The target was Toxin, from an uncultured Thermomicrobiales bacterium; the sequence may be one domain of it: MPVRNRRLILLPEAGRDVQAALHFTRERWGARQRSKYRSLLYDAMRGLIAYPELGPARDDLFPGCRSLPTGQHTVYYRITDAEIVVVRVLHRHQDAGELIRP
The starting binder was an antibody Fv, with each chain numbered sequentially from its first residue: VH: EVQLVESGPALVKPTQTLTLTCSFSGFSVSSGIVFLSWIRQPPGKALEWLALINLDDEEEYITYSSSLKTRLTISKDTSKSQVVLTMTNMDPVDTATYYCARLILNTKRLALHLDLWGRGTLVTVSS VL: QPVLTQPPSASGTPGQRVTISCSGSSSNFGRLWISWYQQVPGTAPKLLIYGSSYRPSGVPDRFSGSKSATSASLAISGLQSEDEADYYCAAVDSSSGLYTVFGGGTKLTVL
All structures and outcomes below were computed by a prediction model, not measured, and real binding may differ.

## Round 1: VH A111L and L112K

Two neighbours in CDR-H3 were changed together, A111L and L112K. The pair was predicted to be strongly deleterious, and the reference stayed as it was. In the starting design, VH Leu112 lay against Tyr51 and Leu54 of the target and its backbone hydrogen-bonded to Tyr51, while Ala111 had only slight contact with Tyr51. The model could not place either new side chain with confidence. A charged lysine probably suited this greasy spot poorly, though the round did not separate the two mutations.

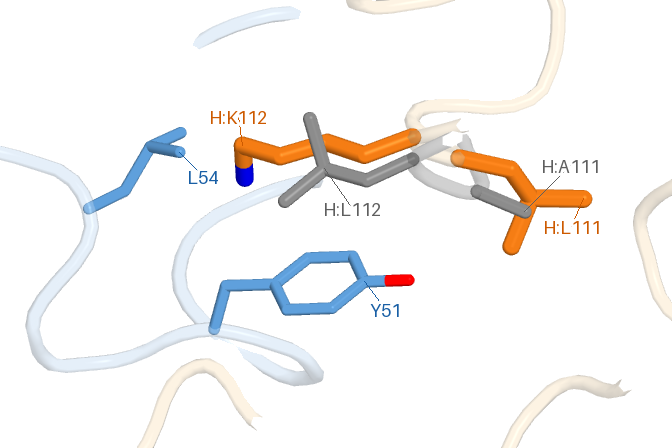
VH L112K and A111L laid onto the earlier design's pose, with the old side chains in gray, the new ones in orange, and target residues Tyr51 and Leu54 in blue. The close-ups each come from a single predicted structure, whose polar contacts are dashed; some don't hold up in repeat predictions, and the text doesn't count them.

## Round 2: VH S30N and F35Y

Both mutations fell in CDR-H1: S30N and F35Y. Predicted affinity was higher, and the pair was carried forward as the new reference. Ser30 had made no steady contact with the target, whereas Asn30 hydrogen-bonded to the target's Arg92 and rested against it. Phe35 had touched Leu54; Tyr35 kept that contact, and its side chain added a hydrogen bond to the Leu54 backbone. The likely reason is that both positions gained polar contacts without giving up the greasy one, but their shares are unknown.

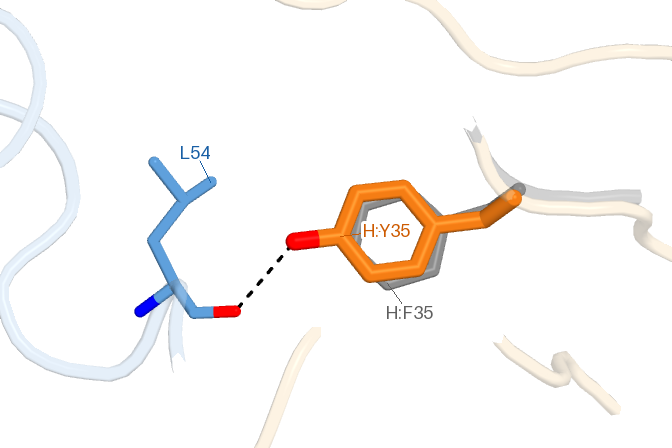
VH F35Y beside target residue Leu54.

## Round 3: VH I33F and E59T

I33F in CDR-H1 was paired with E59T in CDR-H2. The combination was a poorer predicted binder, so the reference was kept. Phe33 touched the same target residues as Ile33 had: Ala44, Leu54 and Leu68. The larger change was at position 59, where Glu59 had formed a salt bridge with Arg58 and a hydrogen bond with Ser67. Thr59 made only faint contact with Pro56 and Pro69. Loss of the charged pairing may explain the drop, although the larger ring at 33 could also have contributed.

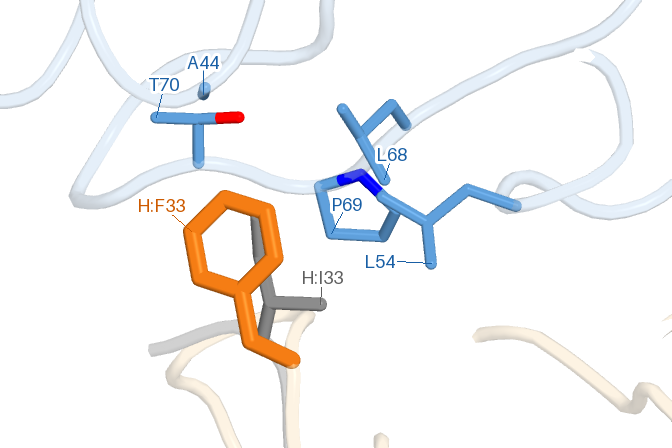
VH I33F with target residues Ala44, Leu54, Leu68, Pro69 and Thr70.

## Round 4: VL S27R, W33P and S96K

This round moved to the light chain, with S27R and W33P in CDR-L1 and S96K in CDR-L3. The three together were predicted to be beneficial and became part of the reference. Arg27 now lay against the target's Met1, which Ser27 had not steadily reached. Trp33 had covered Met1 and Tyr51; the smaller Pro33 kept only Tyr51. Residue 96 stayed at the margin near Glu53 before and after. Arg27 perhaps took over the contact with Met1 that Trp33 gave up, but no single mutation can be credited.

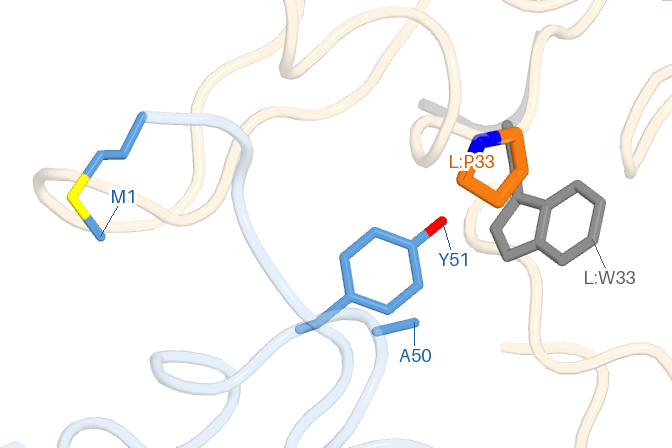
VL W33P with target residues Met1, Ala50 and Tyr51.

## Round 5: VH I33L and VL S94R

I33L in CDR-H1 was tried with S94R in CDR-L3. Predicted affinity was essentially unchanged, and the reference stood. Leu33 still met Ala44 and Leu68 but lost Leu54. VL Ser94 had touched Tyr51, with its side chain hydrogen-bonded to the Glu53 backbone; Arg94 bonded instead to the Ala50 backbone and spread over Val3, Ala50 and Tyr51. VL Pro33 also lost its contact with Tyr51. Gains and losses probably offset each other.

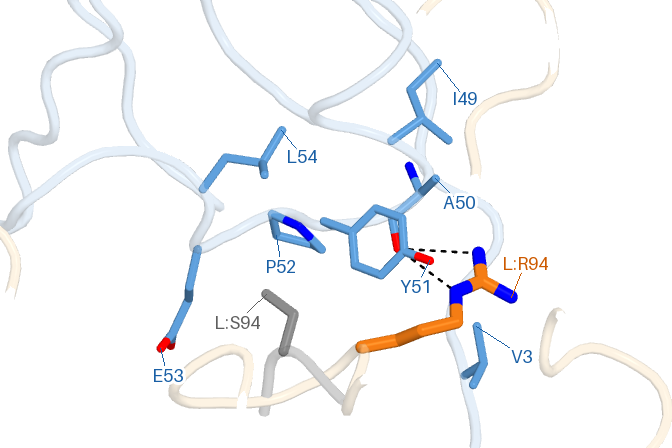
VL S94R with target residues Val3, Ile49, Ala50, Tyr51, Pro52, Glu53 and Leu54.

## Round 6: VH L105V and VL R27Y

L105V shortened a CDR-H3 side chain, and R27Y put an aromatic ring in CDR-L1. The pair was predicted to destabilize the complex badly and was dropped. VH Leu105 had rested on Tyr51, and Val105 made no steady contact. VL Arg27 had lain against Met1, and Tyr27 lost that too. VL Leu98 also let go of Tyr51 and Glu53. Valine was probably too short to reach Tyr51, but the round cannot say which mutation cost more.

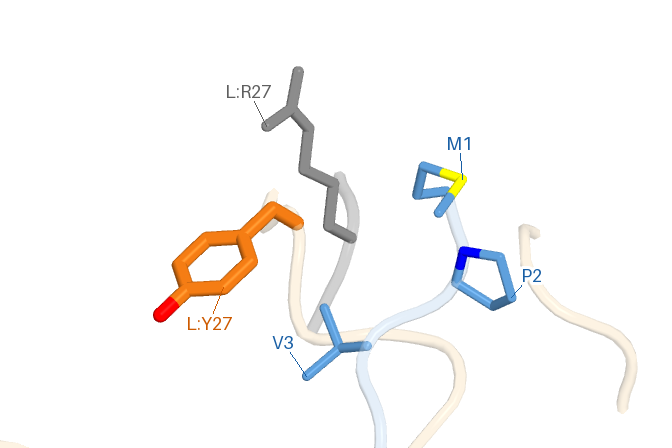
VL R27Y with target residues Met1, Pro2 and Val3.

## Round 7: VH L110W and VL R27F

L110W enlarged a CDR-H3 side chain while R27F changed CDR-L1. The result was a poorer predicted binder, and the reference was retained. Trp110 actually gained contacts: Leu110 had touched only Arg46, while the tryptophan met Asp43, Arg46 and Gly47 and hydrogen-bonded to the Asp43 backbone. VL Phe27, however, lost Met1, and VL Leu98 lost Tyr51. The added contacts on the heavy chain evidently did not make up for whatever was lost, and the model's contacts do not settle why.

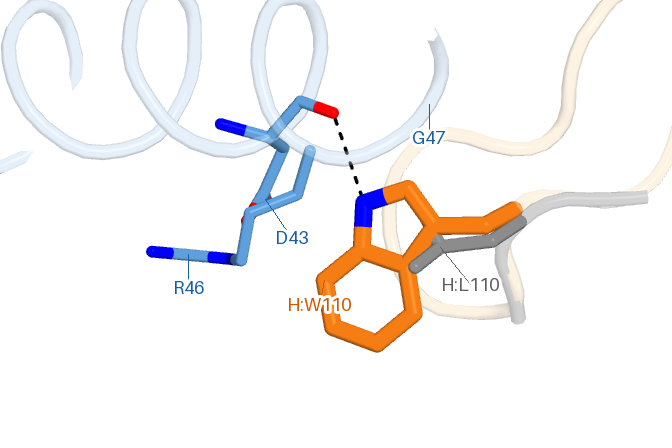
VH L110W with target residues Asp43, Arg46 and Gly47.

## Round 8: VH Y61L and T107Q

Y61L in CDR-H2 was combined with T107Q in CDR-H3. The model rated the pair as neutral, so the reference did not change. Tyr61 had hydrogen-bonded through its side chain to the Glu53 backbone and rested on Gly55 and Pro56; Leu61 kept the packing but not the bond. Thr107 had touched Asp43, while Gln107 hydrogen-bonded to the Leu40 backbone instead. One polar contact may have stood in for another.

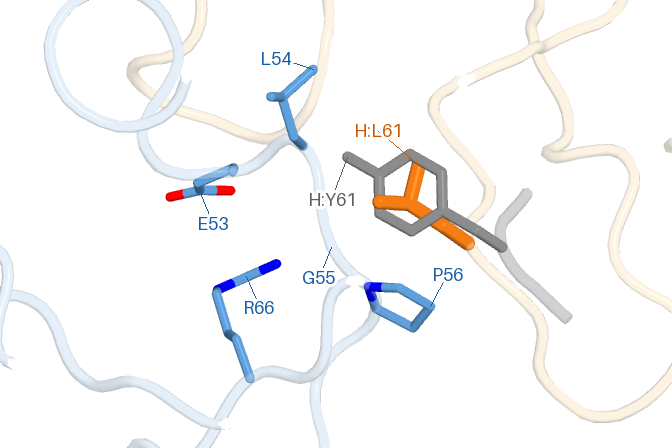
VH Y61L with target residues Glu53, Leu54, Gly55, Pro56 and Arg66.

## Round 9: VH Y35F and L112R

Y35F took CDR-H1 back to its starting phenylalanine, and L112R placed a charge in CDR-H3. Predicted affinity decreased sharply; the reference held. Phe35 lost both the Leu54 packing and the side-chain bond to its backbone. Arg112 gave up Tyr51 for Pro56 and a bond to the Leu54 backbone. The binder shifted on the target, VH Ile33 slid from Leu54 and Leu68 to Pro69, and the salt bridge between VH Asp56 and Arg92 was lost. A long, charged side chain probably could not fill leucine's greasy place.

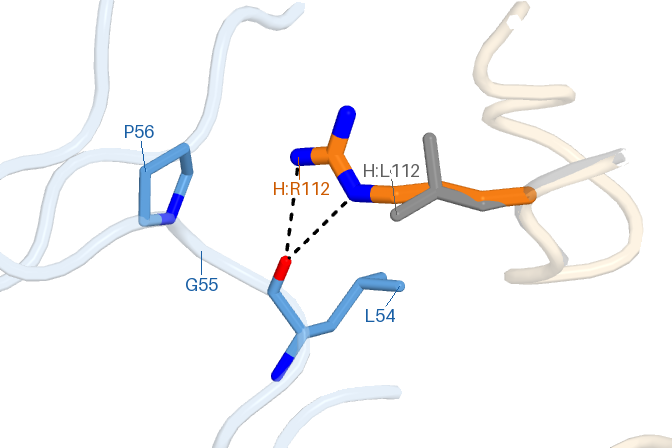
VH L112R, with the old binder laid onto the new pose, and target residues Leu54, Gly55 and Pro56.

## Round 10: VH N30E and T107I

N30E in CDR-H1 came with T107I in CDR-H3. The pair was predicted to be deleterious and was not kept. Asn30 had hydrogen-bonded to the target's Arg92, but Glu30 made no steady contact, despite carrying a charge opposite to arginine's. VH Asp57 also lost its salt bridge with Arg92. Ile107 still touched Asp43, as Thr107 had. Crowding more acid around one arginine may have upset the existing arrangement, though T107I could have played a part.

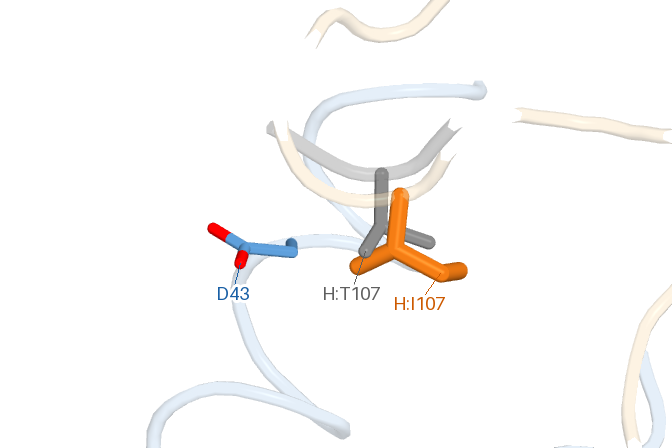
VH T107I beside target residue Asp43.

## Round 11: VH E58D and L112F

E58D shortened an acidic side chain in CDR-H2, and L112F put a ring in CDR-H3. Together they made a far poorer predicted binder, leaving the reference in place. Glu58 had formed a salt bridge with Arg92; Asp58 came only marginally near it. Phe112 still packed against Tyr51 and Leu54, but the backbone hydrogen bond to Tyr51 was gone. The pose shifted, costing VH Tyr35 its contact with Leu54 and VH Asp56 and Glu59 their polar contacts. The bulkier ring may have disturbed the loop, but the shift blurs cause and effect.

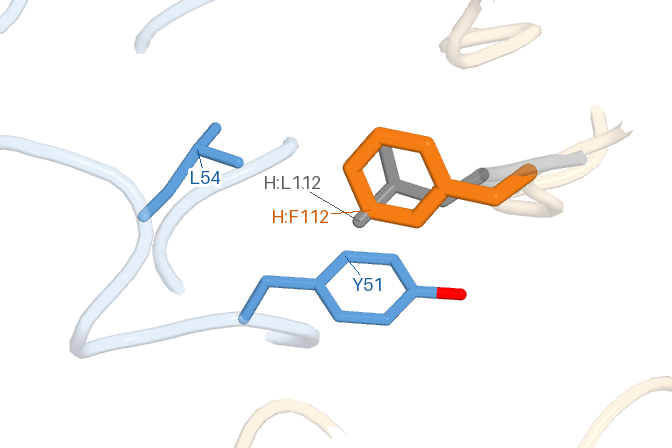
VH L112F with target residues Tyr51 and Leu54.

## Round 12: VH K108R and VL P33E

K108R in CDR-H3 swapped one positive charge for another, while P33E added a negative one in CDR-L1. Predicted affinity was lower, and the reference was unchanged. VH Lys108 had formed a salt bridge with the target's Asp43, which Arg108 did not keep. VL Pro33 had rested on Tyr51, where Glu33 left only a trace of contact. An acid probably suited the face of an aromatic ring less well than proline, but the lost salt bridge is an equally open explanation.

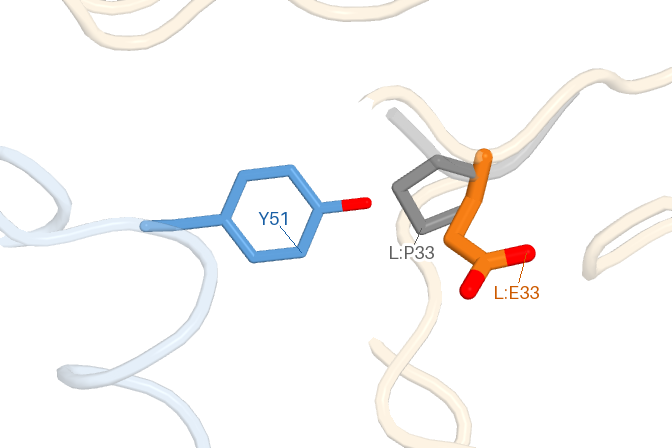
VL P33E beside target residue Tyr51.

## Round 13: VH E58Q, L105H and L110I

Three heavy-chain mutations were made at once: E58Q in CDR-H2, and L105H and L110I in CDR-H3. The model called the set deleterious, and it was set aside. Gln58 lost the salt bridge with Arg92, and VH Asp56 and Asp57 lost theirs as well. His105 moved from Tyr51 to Leu54, and Ile110 from Arg46 to Gly47. Glutamine carries no charge to pair with arginine, which probably mattered, but three mutations cannot be untangled here.

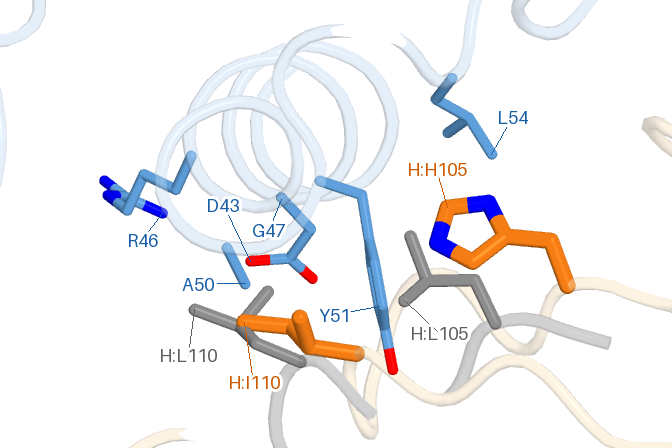
VH L110I and L105H with target residues Asp43, Arg46, Gly47, Ala50, Tyr51 and Leu54.

## Round 14: VH L105Y and VL S94T

L105Y brought a ring with a hydroxyl into CDR-H3, and S94T made a small change in CDR-L3. The pair was predicted to destabilize the complex severely, and the reference remained. On paper Tyr105 gained: it reached Gly47, Tyr51 and Leu54 and hydrogen-bonded to the Gly47 backbone, where Leu105 had touched only Tyr51. VL Thr94 kept Tyr51 but lost the side-chain bond to the Glu53 backbone. These contacts do not account for so large a drop.

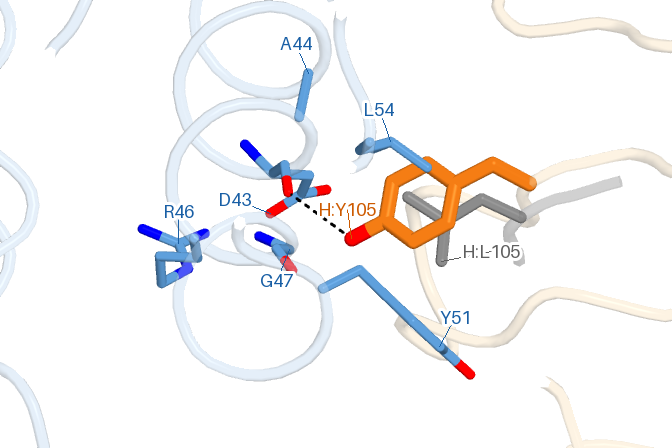
VH L105Y with target residues Asp43, Ala44, Arg46, Gly47, Tyr51 and Leu54.

## Round 15: VH I33K and VL K96T

I33K put a charge in CDR-H1, and K96T changed the edge of CDR-L3. Predicted affinity fell steeply, so neither was carried forward. Ile33 had been set among Ala44, Leu54 and Leu68; Lys33 kept only Leu68. VH Leu112 lost Leu54, and VH Asp56 and Glu59 lost polar contacts with Arg92 and Ser67. VL residue 96 had only slight contact with Glu53 either way. A lysine probably paid a high price for sitting among greasy residues.

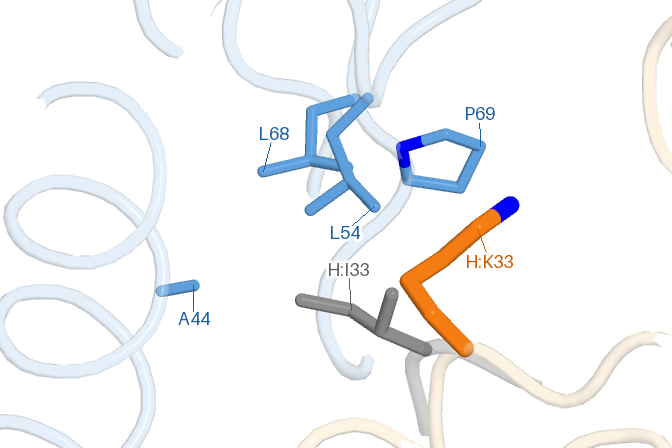
VH I33K with target residues Ala44, Leu54, Leu68 and Pro69.

## Round 16: VH L105F and L110N

Two CDR-H3 leucines were replaced, by L105F and L110N. The pair was a better predicted binder and became the new reference. Phe105 covered Gly47, Tyr51 and Leu54, where Leu105 had touched only Tyr51. Asn110 had only light contact with its surroundings, in place of Leu110's packing on Arg46. The salt bridges from VH Asp57 and Glu58 to Arg92 were lost, yet the prediction still improved. The broad, greasy ring at 105 probably helped, although L110N was not tested apart from it.

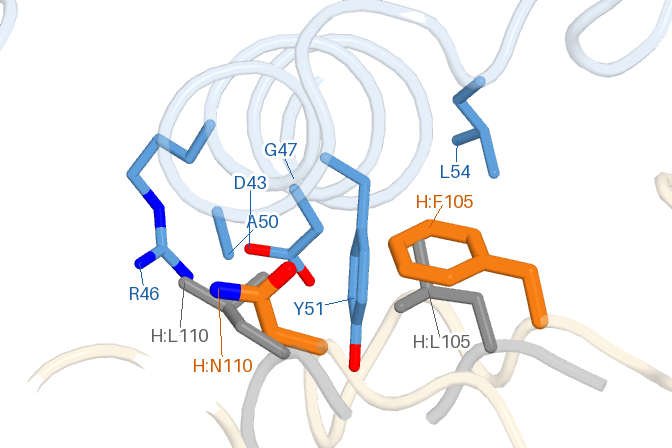
VH L110N and L105F with target residues Asp43, Arg46, Gly47, Ala50, Tyr51 and Leu54.

## Round 17: VH I33F and E59T

The pair from round 3, I33F and E59T, was made again on the updated reference. This time it was predicted to be beneficial and was carried forward. Ile33 had touched Leu54 and Leu68; Phe33 met Ala44, Leu68 and Thr70. Glu59 again gave up its salt bridge with Arg58, but Thr59 now held a firm contact with Pro56. Since the same mutations had failed earlier, the surrounding changes from rounds 4 and 16 presumably altered their effect, though the contacts do not show how.

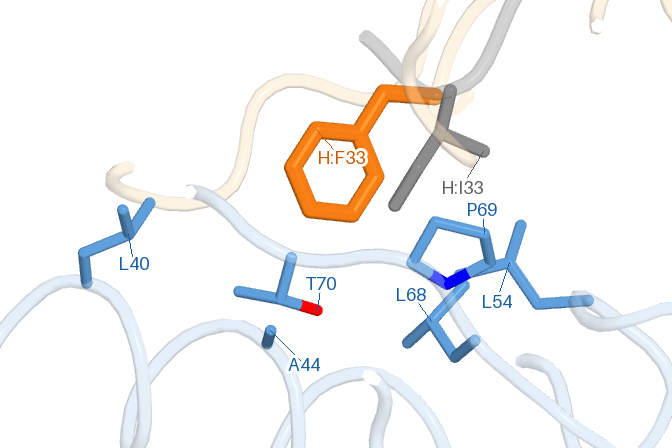
VH I33F with target residues Leu40, Ala44, Leu54, Leu68, Pro69 and Thr70.

## Round 18: VH Y61L and VL S95T

Y61L was tried again, now with S95T in CDR-L3. It made no real difference to predicted affinity, and the reference was kept. Leu61 held Gly55 and Pro56 but lost Glu53, including the side-chain hydrogen bond to its backbone. VL residue 95 stayed at the fringe near Glu53, and VL Arg31 gained a hydrogen bond to Asn5. Leucine's greasy contact probably sufficed here, as it had in round 8.

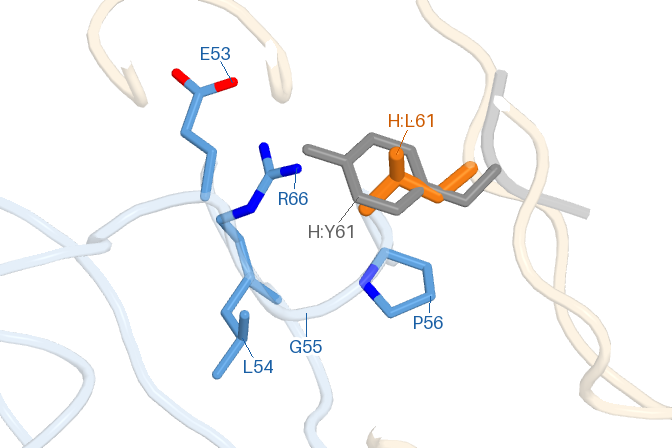
VH Y61L with target residues Glu53, Leu54, Gly55, Pro56 and Arg66.

## The final design

The best design overall was the reference set in round 17, a far better predicted binder than the start. It carried VH S30N, I33F, F35Y, E59T, L105F and L110N, and VL S27R, W33P and S96K: VH: EVQLVESGPALVKPTQTLTLTCSFSGFSVNSGFVYLSWIRQPPGKALEWLALINLDDETEYITYSSSLKTRLTISKDTSKSQVVLTMTNMDPVDTATYYCARLIFNTKRNALHLDLWGRGTLVTVSS VL: QPVLTQPPSASGTPGQRVTISCSGSSRNFGRLPISWYQQVPGTAPKLLIYGSSYRPSGVPDRFSGSKSATSASLAISGLQSEDEADYYCAAVDSSKGLYTVFGGGTKLTVL

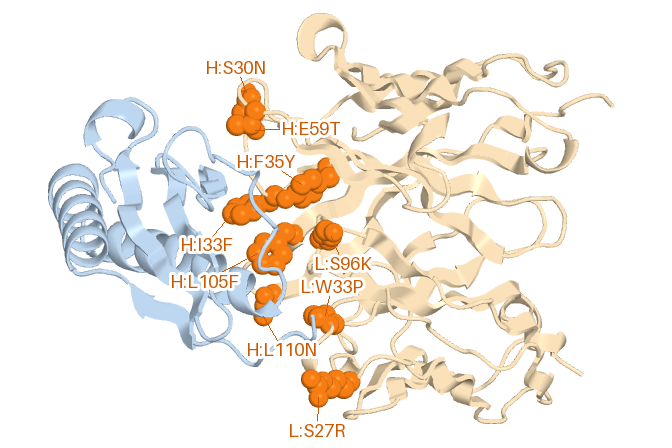
The whole final complex, with the target in pale blue, the binder in pale orange, and side chains that differ from the start as orange spheres.

## What this target wants from a binder

The predictions favored a greasy heavy-chain centre against the target's Ala44, Tyr51, Leu54 and Leu68. VH 112 was the most demanding position: leucine stayed, while lysine, arginine and phenylalanine all appeared in much poorer designs. VH 105 favored phenylalanine, at least beside Asn110; valine, histidine and tyrosine all came with losses. VH 33 called for a greasy side chain. Leucine was tolerated, phenylalanine helped only in the later setting, and lysine coincided with a steep drop.

Around that centre, VH Tyr35 added a polar contact to its packing on Leu54, and VH 61 accepted tyrosine or leucine equally. On the light chain, proline at 33 was favored over glutamate against Tyr51, and arginine at 27 over tyrosine or phenylalanine near Met1. Serine at 94 worked, and arginine was tolerated there.

The main thing to avoid was charge within the greasy centre. The acids of CDR-H2 are a less certain matter: changing VH Glu58 accompanied losses, yet later gains came without its salt bridge to Arg92. Extra contacts alone were no guarantee either, as VH Trp110 and Tyr105 showed. Every round combined mutations, so each of these preferences remains an inference about a position, not an isolated effect.